The target is a DUF985 domain-containing protein from Gammaproteobacteria. Its binding site combines a stretch of strand and loop near the start of the chain with helix and loop residues near the end. The starting binder is a 64-residue miniprotein that lays two helices across this surface.

Target sequence: MSHKIENEELMLINKYKLQPHPEGGYFSQIYKSADTVKPLDCRYHNEQRSASTSIYYLLEKNDYSAWHRLNSDELWHFYKGSPLSIYVIDKCGTLSSHLLGDPLITSNANFQVCIKAGNYFAAKNTDKSSYSFVSCTVSPGFEYTDFELADKNELIDNFPQHESTIKRFARQM

Starting binder: SRRRRQLRRLRKMLRFYGRRFEKLMRFLEEEGGNFSDEEIREMIENFLEMSLFFMRQPIRAIFR

The two are predicted to dock like this:
Amino acid sequence: MSHKIENEELMLINKYKLQPHPEGGYFSQIYKSADTVKPLDCRYHNEQRSASTSIYYLLEKNDYSAWHRLNSDELWHFYKGSPLSIYVIDKCGTLSSHLLGDPLITSNANFQVCIKAGNYFAAKNTDKSSYSFVSCTVSPGFEYTDFELADKNELIDNFPQHESTIKRFARQM
Amino acid sequence: SRRRRQLRRLRKMLRFYGRRFEKLMRFLEEEGGNFSDEEIREMIENFLEMSLFFMRQPIRAIFR
């Protein structure tokens, strides 16, 4: 089983030319809209953004997507592999979790999860022996300068009631 | 002292991104045949740009 899963992982990486990301996983941008938009509020300081971008994203069995946030909504779409737990801390400090996966196999999973702009979130596959293969679509479109990696100490200071969960997916820095 | 603690955090961060860059180097050694020279150059440049940008955010928190 693990040999077959490793073969699948390499096949997906090679087929879609996925490249390592410095914050973990493998990705490739597959879409960037030629249309530009300006959000109704000032969250991008009146700069225009592509209307939408999308990537393929593969998360390895022994990695995680650390706490971060964007100023755009992000849709995660499940394709294959382990279900993926997405933990979200909203502006009110409420911690929630969402299971991304195939509901025909895992009944409380959903094929699609939306993370609202401004919320901190982290993600990890639930099966320690498997990868997760998904897409992430961001609207207005993603630029790496929009990625805000959470500082562990600041996040704990803001949400001390969630310290143990924050520590699970925070970078050690 | 507080500064000494801050400098230790900075060293940890540099080692972390250094390990991520070594992972990219090994990936290119093993799977780089699937990419053109131009694609490899862009991948390395983008990886470094993202890494520097990501490091600047925690640096500001460390020395704020």

Every structure and outcome here is a computer prediction, not a measurement. Each variant makes substitutions in the current lead, the best binder so far, and is compared with it.

## Position 31

Q: What happens with aspartate in place of Glu31, a first-helix residue that hydrogen-bonds to the target's Asn14?

A: Predicted affinity is about the same, and the starting design remains the lead. The shorter aspartate only grazes the target's Leu10 and Asn14, so the hydrogen bond seems to contribute little.

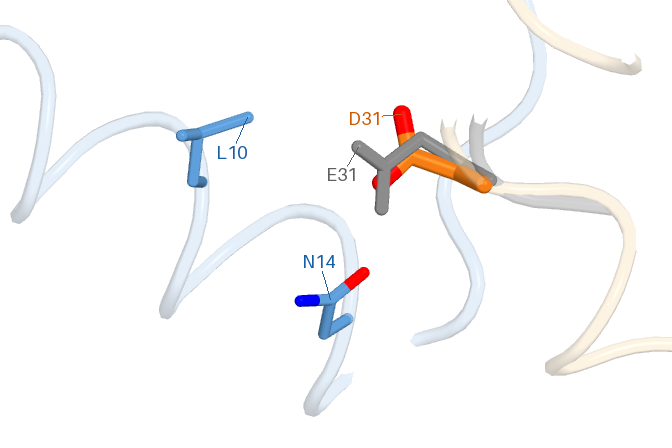
Aspartate in place of Glu31 near the target's Leu10 and Asn14, with the old side chain gray, the new one orange and target residues blue. These views use one predicted model apiece and draw its polar contacts as dashes; only those that persist from model to model count as bonds in the text.

## Position 43

Q: Met43, on the second helix, rests against the target's Gln19. How does asparagine do in its place?

A: The variant ranks worse and is dropped. Asparagine keeps the contact and adds a hydrogen bond to Gln19, but that probably fails to repay the loss of methionine's larger nonpolar surface.

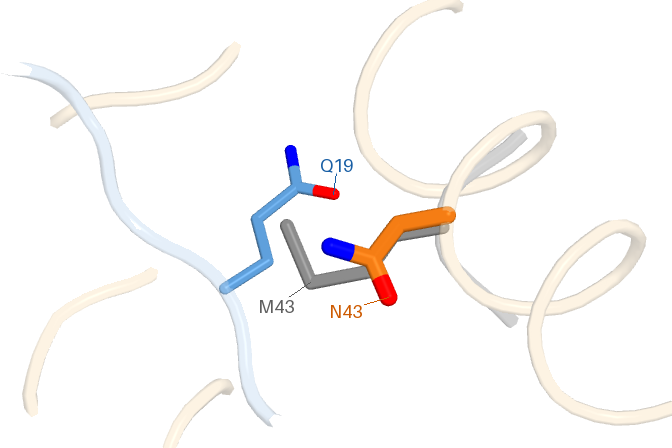
Asparagine in place of Met43, beside the target's Gln19.

## Position 24

Q: What about phenylalanine in place of Leu24, which lies against the target's Pro20 from the first helix?

A: Predicted binding is stronger, and this becomes the current lead. The partner is still Pro20. Aromatic rings stack well on proline, so the flat face may fit better than a branched leucine.

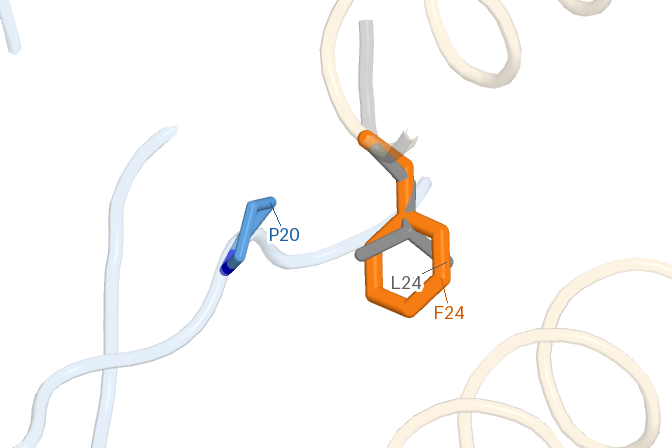
Phenylalanine in place of Leu24, beside the target's Pro20.

## Position 58

Q: Pro58, late in the second helix, touches the target's Met173. What does arginine do here?

A: It is predicted to boost binding and is carried forward. Arg58 keeps the Met173 contact, reaches the target's Leu149 and forms a salt bridge with its Glu23. These gains apparently outweigh the like charge of the target's nearby Arg171. Removing a proline may also steady the helix.

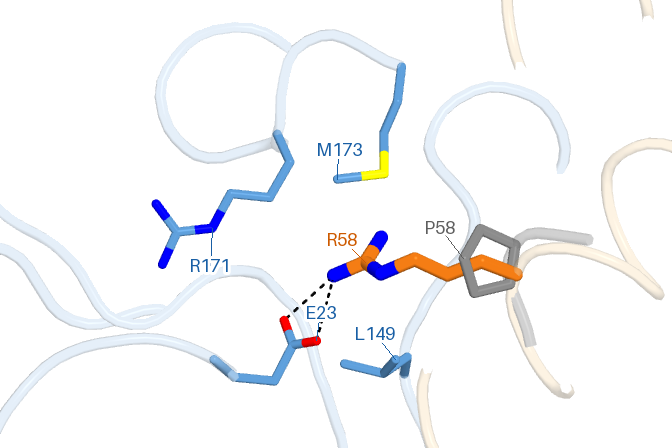
Arginine in place of Pro58, among the target's Glu23, Leu149, Arg171 and Met173.

## Positions 35 and 39

Q: Phe35, in the connecting loop, leans on the target's Lys17, while Glu39 on the second helix forms a salt bridge to it. What follows from glutamine in place of Phe35 and aspartate in place of Glu39?

A: The ranking hardly moves, so the lead stays. Neither new residue holds a steady target contact, suggesting that Lys17 is a dispensable partner.

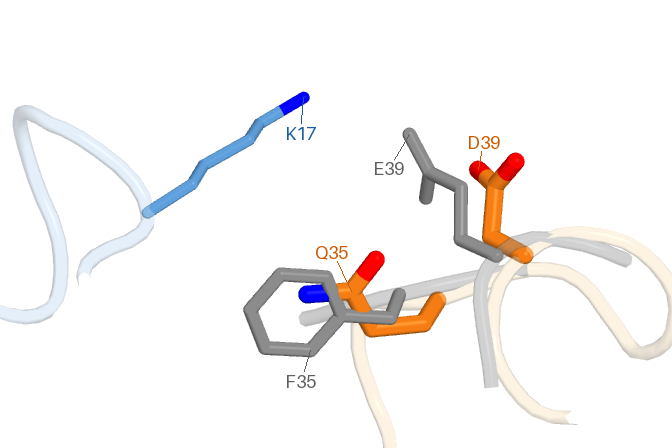
Glutamine in place of Phe35 and aspartate in place of Glu39, near the target's Lys17.

## Positions 16 and 17

Q: On the first helix, Phe16 lies against the target's Arg171 and Met173, and Tyr17 hydrogen-bonds to its Glu23. How does a variant fare with asparagine in place of Phe16 and valine in place of Tyr17?

A: Predicted affinity is far lower, and the pair is discarded. Asn16 finds the backbone of the target's Gln172, but Val17 has no lasting contact. Losing both rings probably strips away much packing along with the Glu23 bond, though the blame cannot be divided.

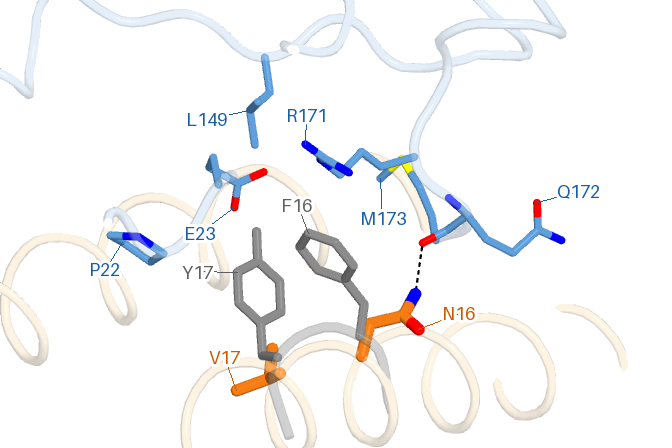
Asparagine in place of Phe16 and valine in place of Tyr17, near the target's Glu23, Arg171, Gln172 and Met173.

## Position 64

Q: The binder ends in Arg64, which forms a salt bridge with the target's Glu154. What changes with lysine in its place?

A: Predicted binding is essentially unchanged, and arginine stays. Lysine makes the same bridge, so either positive side chain seems to serve.

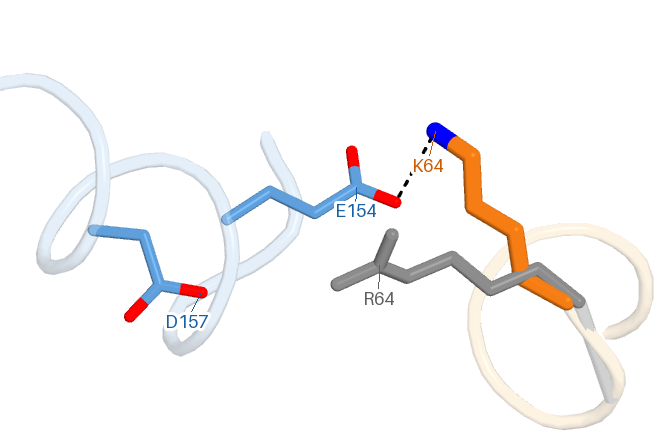
Lysine in place of Arg64, near the target's Glu154 and Asp157.

## Position 22

Q: Glu22, on the first helix, has no steady target contact. What does arginine in its place do?

A: The variant ranks level with the lead and is not adopted. Arginine also stays clear of the target, which likely explains why reversing the charge matters so little.

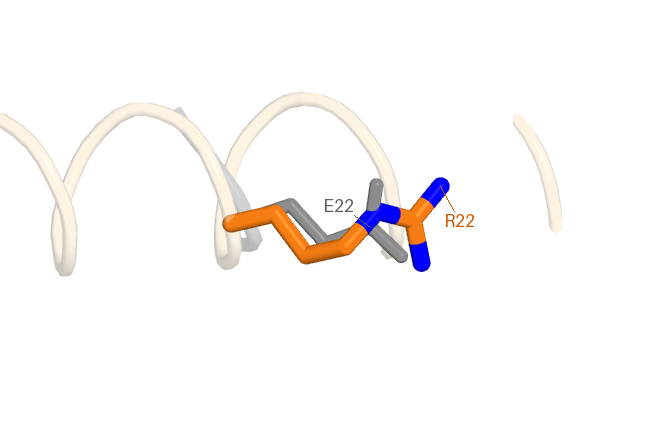
Arginine in place of Glu22, with no target residue close enough to draw.

## Position 27

Q: The binder's Phe27, on the first helix, covers the target's Leu18, Gln19, Pro20 and Tyr26. How does glutamine compare?

A: It is predicted to bind more weakly, so phenylalanine stays. Glutamine touches Pro20 and hydrogen-bonds to the Leu18 backbone, but covers less of the patch, and the binder's Phe47 loses its own contact with Pro20. Broad ring packing appears to be worth more than the added bond.

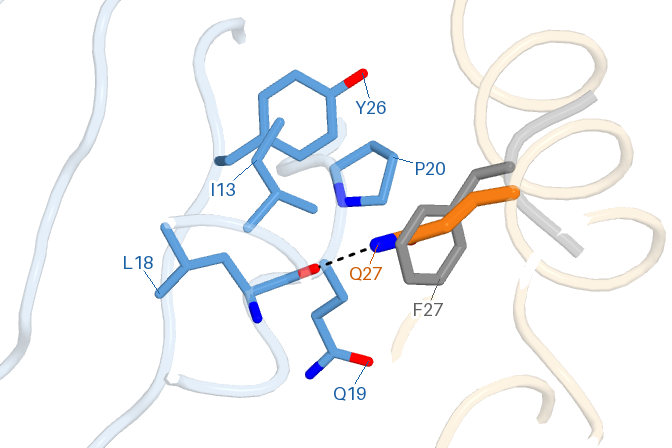
Glutamine in place of the binder's Phe27, near the target's Leu18, Gln19, Pro20 and Tyr26.

## Position 17

Q: Tyr17 hydrogen-bonds to the target's Glu23. What happens with phenylalanine in its place, which removes only the hydroxyl?

A: Predicted binding is weaker, and tyrosine is retained. The bare ring merely brushes the target's Pro22 and Glu23. This points to the hydroxyl's bond as valuable, and its loss may account for part of the earlier drop with valine.

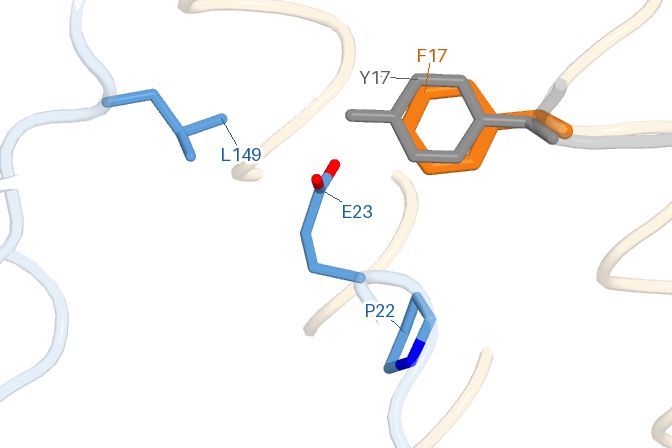
Phenylalanine in place of Tyr17, near the target's Pro22, Glu23 and Leu149.

## Positions 45 and 46

Q: On the second helix, Glu45 makes no steady target contact and Asn46 just skims the target's Gln19 and Phe27. What comes of arginine in place of Glu45 and leucine in place of Asn46?

A: Predicted affinity is higher, and both substitutions enter the current lead. Leu46 settles against the target's Phe27 and Tyr144, while Arg45 stays out of contact. A nonpolar side chain meeting aromatic rings is the likelier explanation, but neither substitution is tested alone.

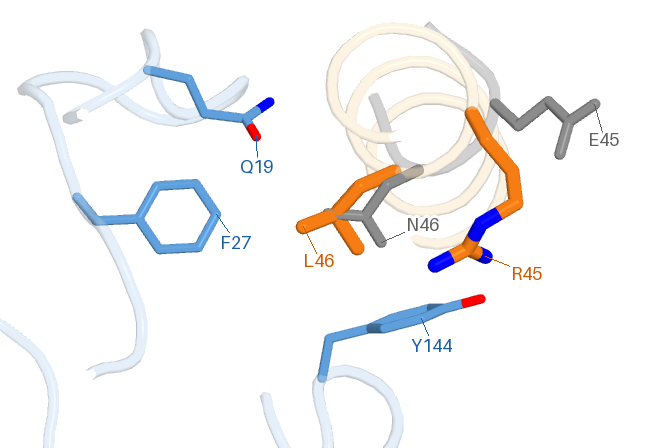
Leucine in place of Asn46 and arginine in place of Glu45, near the target's Gln19, Phe27 and Tyr144.

## Positions 27 and 50

Q: The binder's Phe27 now rests on the target's Gln19 and Pro20, and Met50, mid-second helix, meets the target's His21, Pro22, Phe27 and Tyr144. What about methionine in place of Phe27 and phenylalanine in place of Met50?

A: The combination is predicted to diminish binding and is set aside. Met27 touches the target's Pro20 and Tyr26, and Phe50 keeps methionine's partners. Losing the ring at 27 could be the cost, as with glutamine, or a rigid ring may fit poorly at 50.

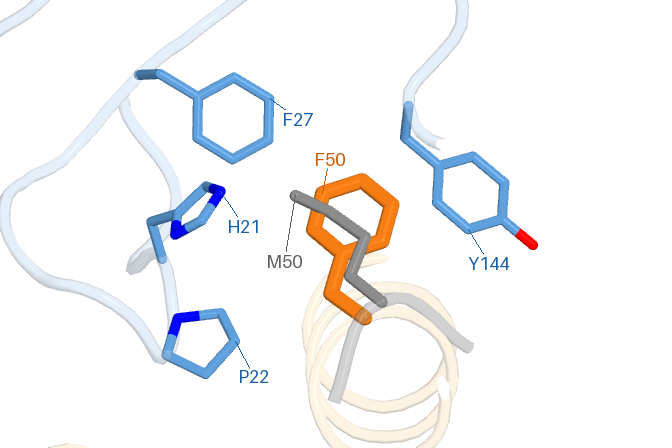
Phenylalanine in place of Met50, among the target's His21, Pro22, Phe27 and Tyr144.

## Position 64 again

Q: In the current lead, Arg64 still pairs with the target's Glu154. How does lysine in its place fare now?

A: Predicted affinity again holds steady, and the lead is unchanged. Lysine preserves the salt bridge, as it did before.

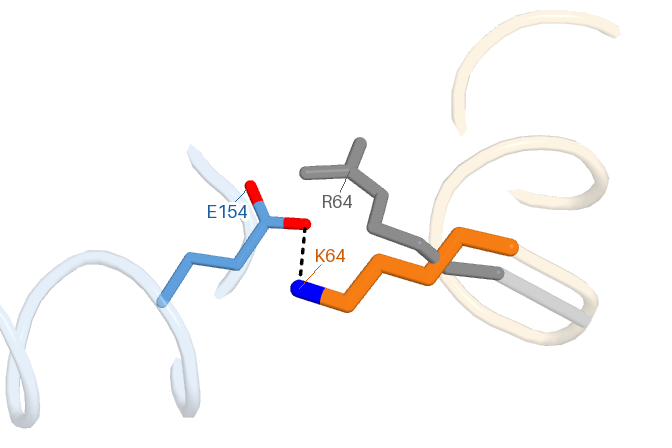
Lysine in place of Arg64, beside the target's Glu154.

## Position 39

Q: Glu39 lies against the target's Lys17 and pairs with its charge. What does valine do in its place?

A: The variant ranks about the same and is not kept. Valine scarcely reaches Lys17, though the binder's Met43 now touches it. As with aspartate, the bridge looks expendable, perhaps because water competes for these charges.

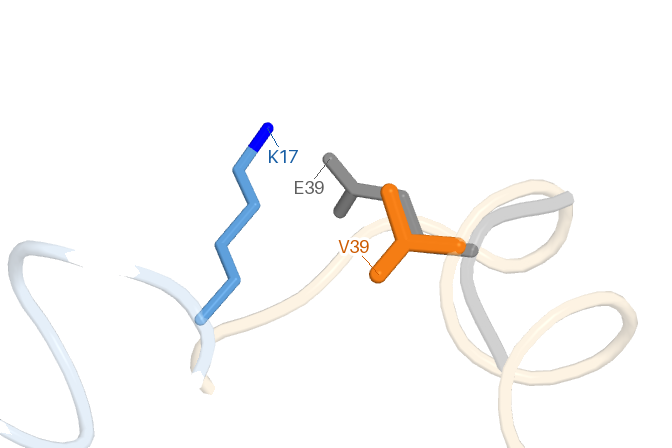
Valine in place of Glu39, near the target's Lys17.

## Positions 24 and 50

Q: Phe24 sits on the target's Pro20, and Met50 spans the target's His21, Pro22, Phe27 and Tyr144. What results from tyrosine in place of Phe24 and valine in place of Met50?

A: This variant ranks worse, so the lead stands. Tyr24 still meets Pro20, but Val50 no longer reaches the target's His21 or Phe27. Valine's short reach is a plausible cause, although the added hydroxyl at 24 could contribute.

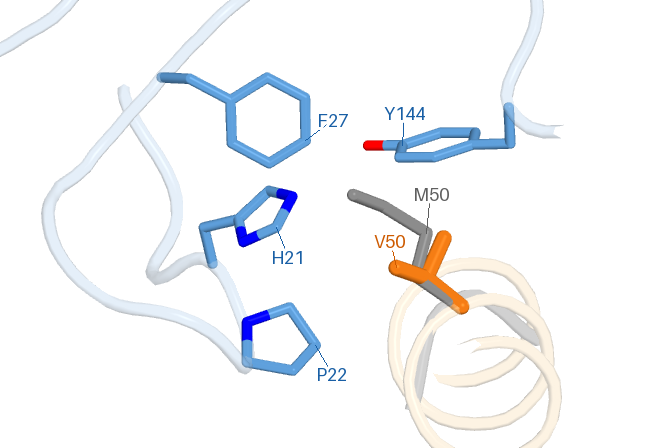
Valine in place of Met50, near the target's His21, Pro22, Phe27 and Tyr144.

## Position 54

Q: Phe54, on the second helix, nestles among the target's His21, Pro22, Glu23, Phe147 and Leu149. How does tyrosine compare?

A: Predicted binding is similar, and phenylalanine remains. Tyrosine keeps the same partners, so the ring seems to do the work while the hydroxyl is simply tolerated.

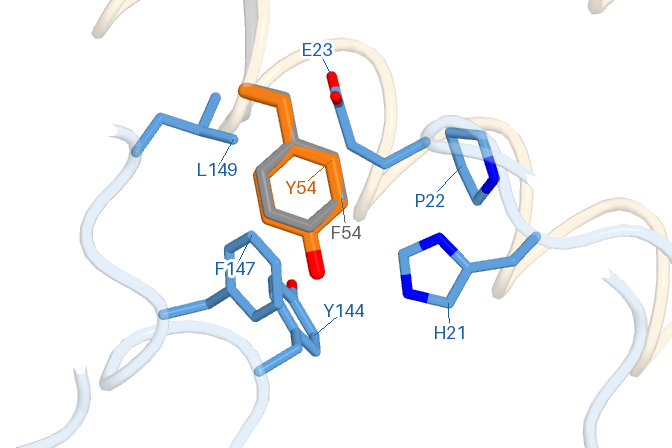
Tyrosine in place of Phe54, among the target's His21, Pro22, Glu23, Tyr144, Phe147 and Leu149.

## Positions 49 and 51

Q: On the second helix, Glu49 hydrogen-bonds to the target's Tyr144 and Ser51 touches its Pro22. What happens with arginine in place of Glu49 and asparagine in place of Ser51?

A: Predicted affinity is lower, and neither is kept. Arg49 lies against Tyr144 without the hydrogen bond, and Asn51 still touches Pro22. The missing bond or crowding by the larger asparagine could be responsible.

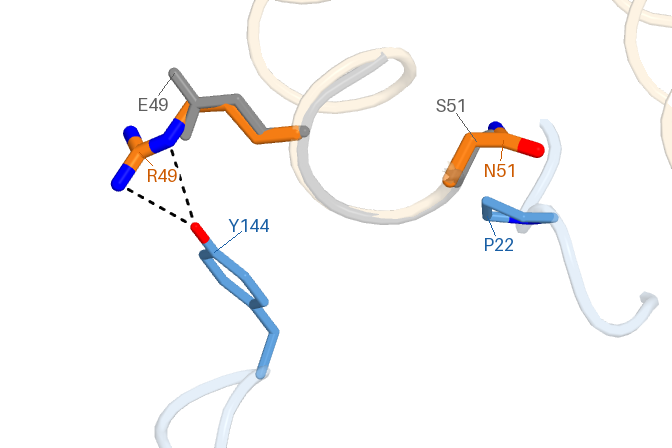
Asparagine in place of Ser51 and arginine in place of Glu49, near the target's Pro22 and Tyr144.

## Position 47

Q: Phe47, on the second helix, contacts the target's Pro20 and Pro22. What about isoleucine in its place?

A: The variant is predicted to bind more weakly and is dropped. Isoleucine reaches only Pro22, and the binder's Ser51 loses touch with that proline. Being nonpolar seems insufficient here without a ring wide enough to span both prolines.

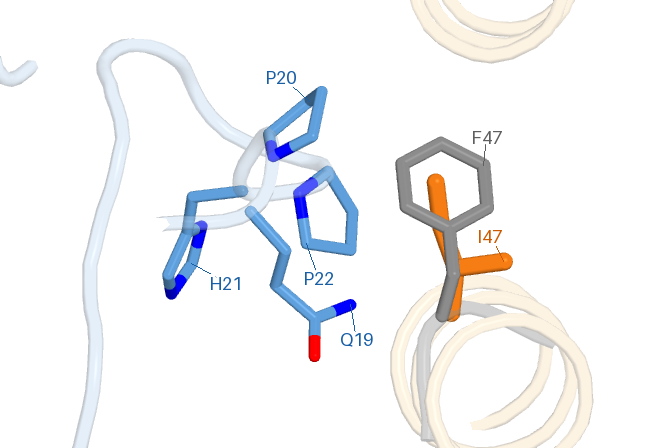
Isoleucine in place of Phe47, beside the target's Gln19, Pro20, His21 and Pro22.

## Positions 34 and 35

Q: Asn34, ending the first helix, hydrogen-bonds to the target's Asn14, and Phe35 leans on its Lys17. What follows from glutamine in place of Asn34 and leucine in place of Phe35?

A: Predicted binding barely shifts, and the lead stays. Both new residues reproduce the old contacts, suggesting that this edge accepts similar chemistry in different shapes.

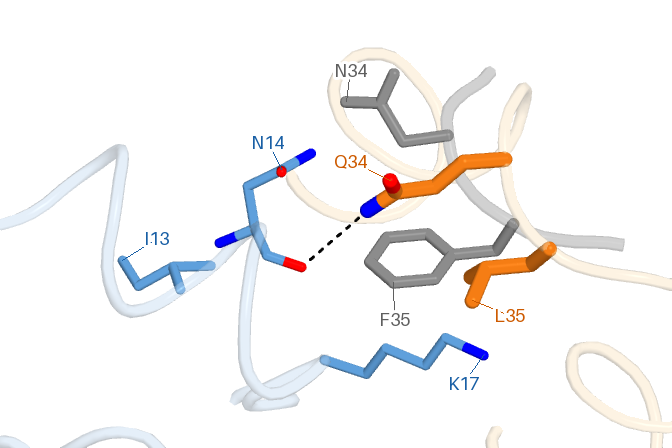
Leucine in place of Phe35 and glutamine in place of Asn34, near the target's Ile13, Asn14 and Lys17.

## The resulting design

The best design carries phenylalanine in place of Leu24, arginine in place of Glu45, leucine in place of Asn46 and arginine in place of Pro58. It ranks far better than the start, and its interface is predicted with confidence.

Final binder: SRRRRQLRRLRKMLRFYGRRFEKFMRFLEEEGGNFSDEEIREMIRLFLEMSLFFMRQRIRAIFR

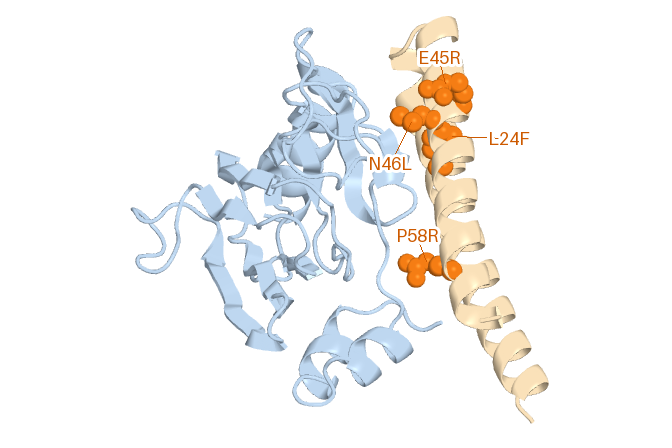
The whole final complex, with the target pale blue, the binder pale orange and side chains that differ from the start as orange spheres.

## What this target wants

The predictions favor broad nonpolar packing on the target's Pro20 to Pro22 stretch and neighboring rings. That means phenylalanine at binder positions 24, 27 and 47, and either phenylalanine or tyrosine at 54. Leu46 and Met50 appear to suit the target's Phe27 and Tyr144, though the evidence comes from paired substitutions.

The target's Glu23 is the clearest polar anchor, favoring a tyrosine hydroxyl at binder position 17 and arginine at 58. Phe16, Glu49 and Ser51 are sensible to keep, although none is tested alone. Binder positions 22, 31, 34, 35, 39 and 64 tolerate the substitutions tried.

The main thing the predictions disfavor is trading a well-packed nonpolar side chain for a smaller or more polar one. At binder positions 27 and 43, even a new hydrogen bond does not make up for that exchange.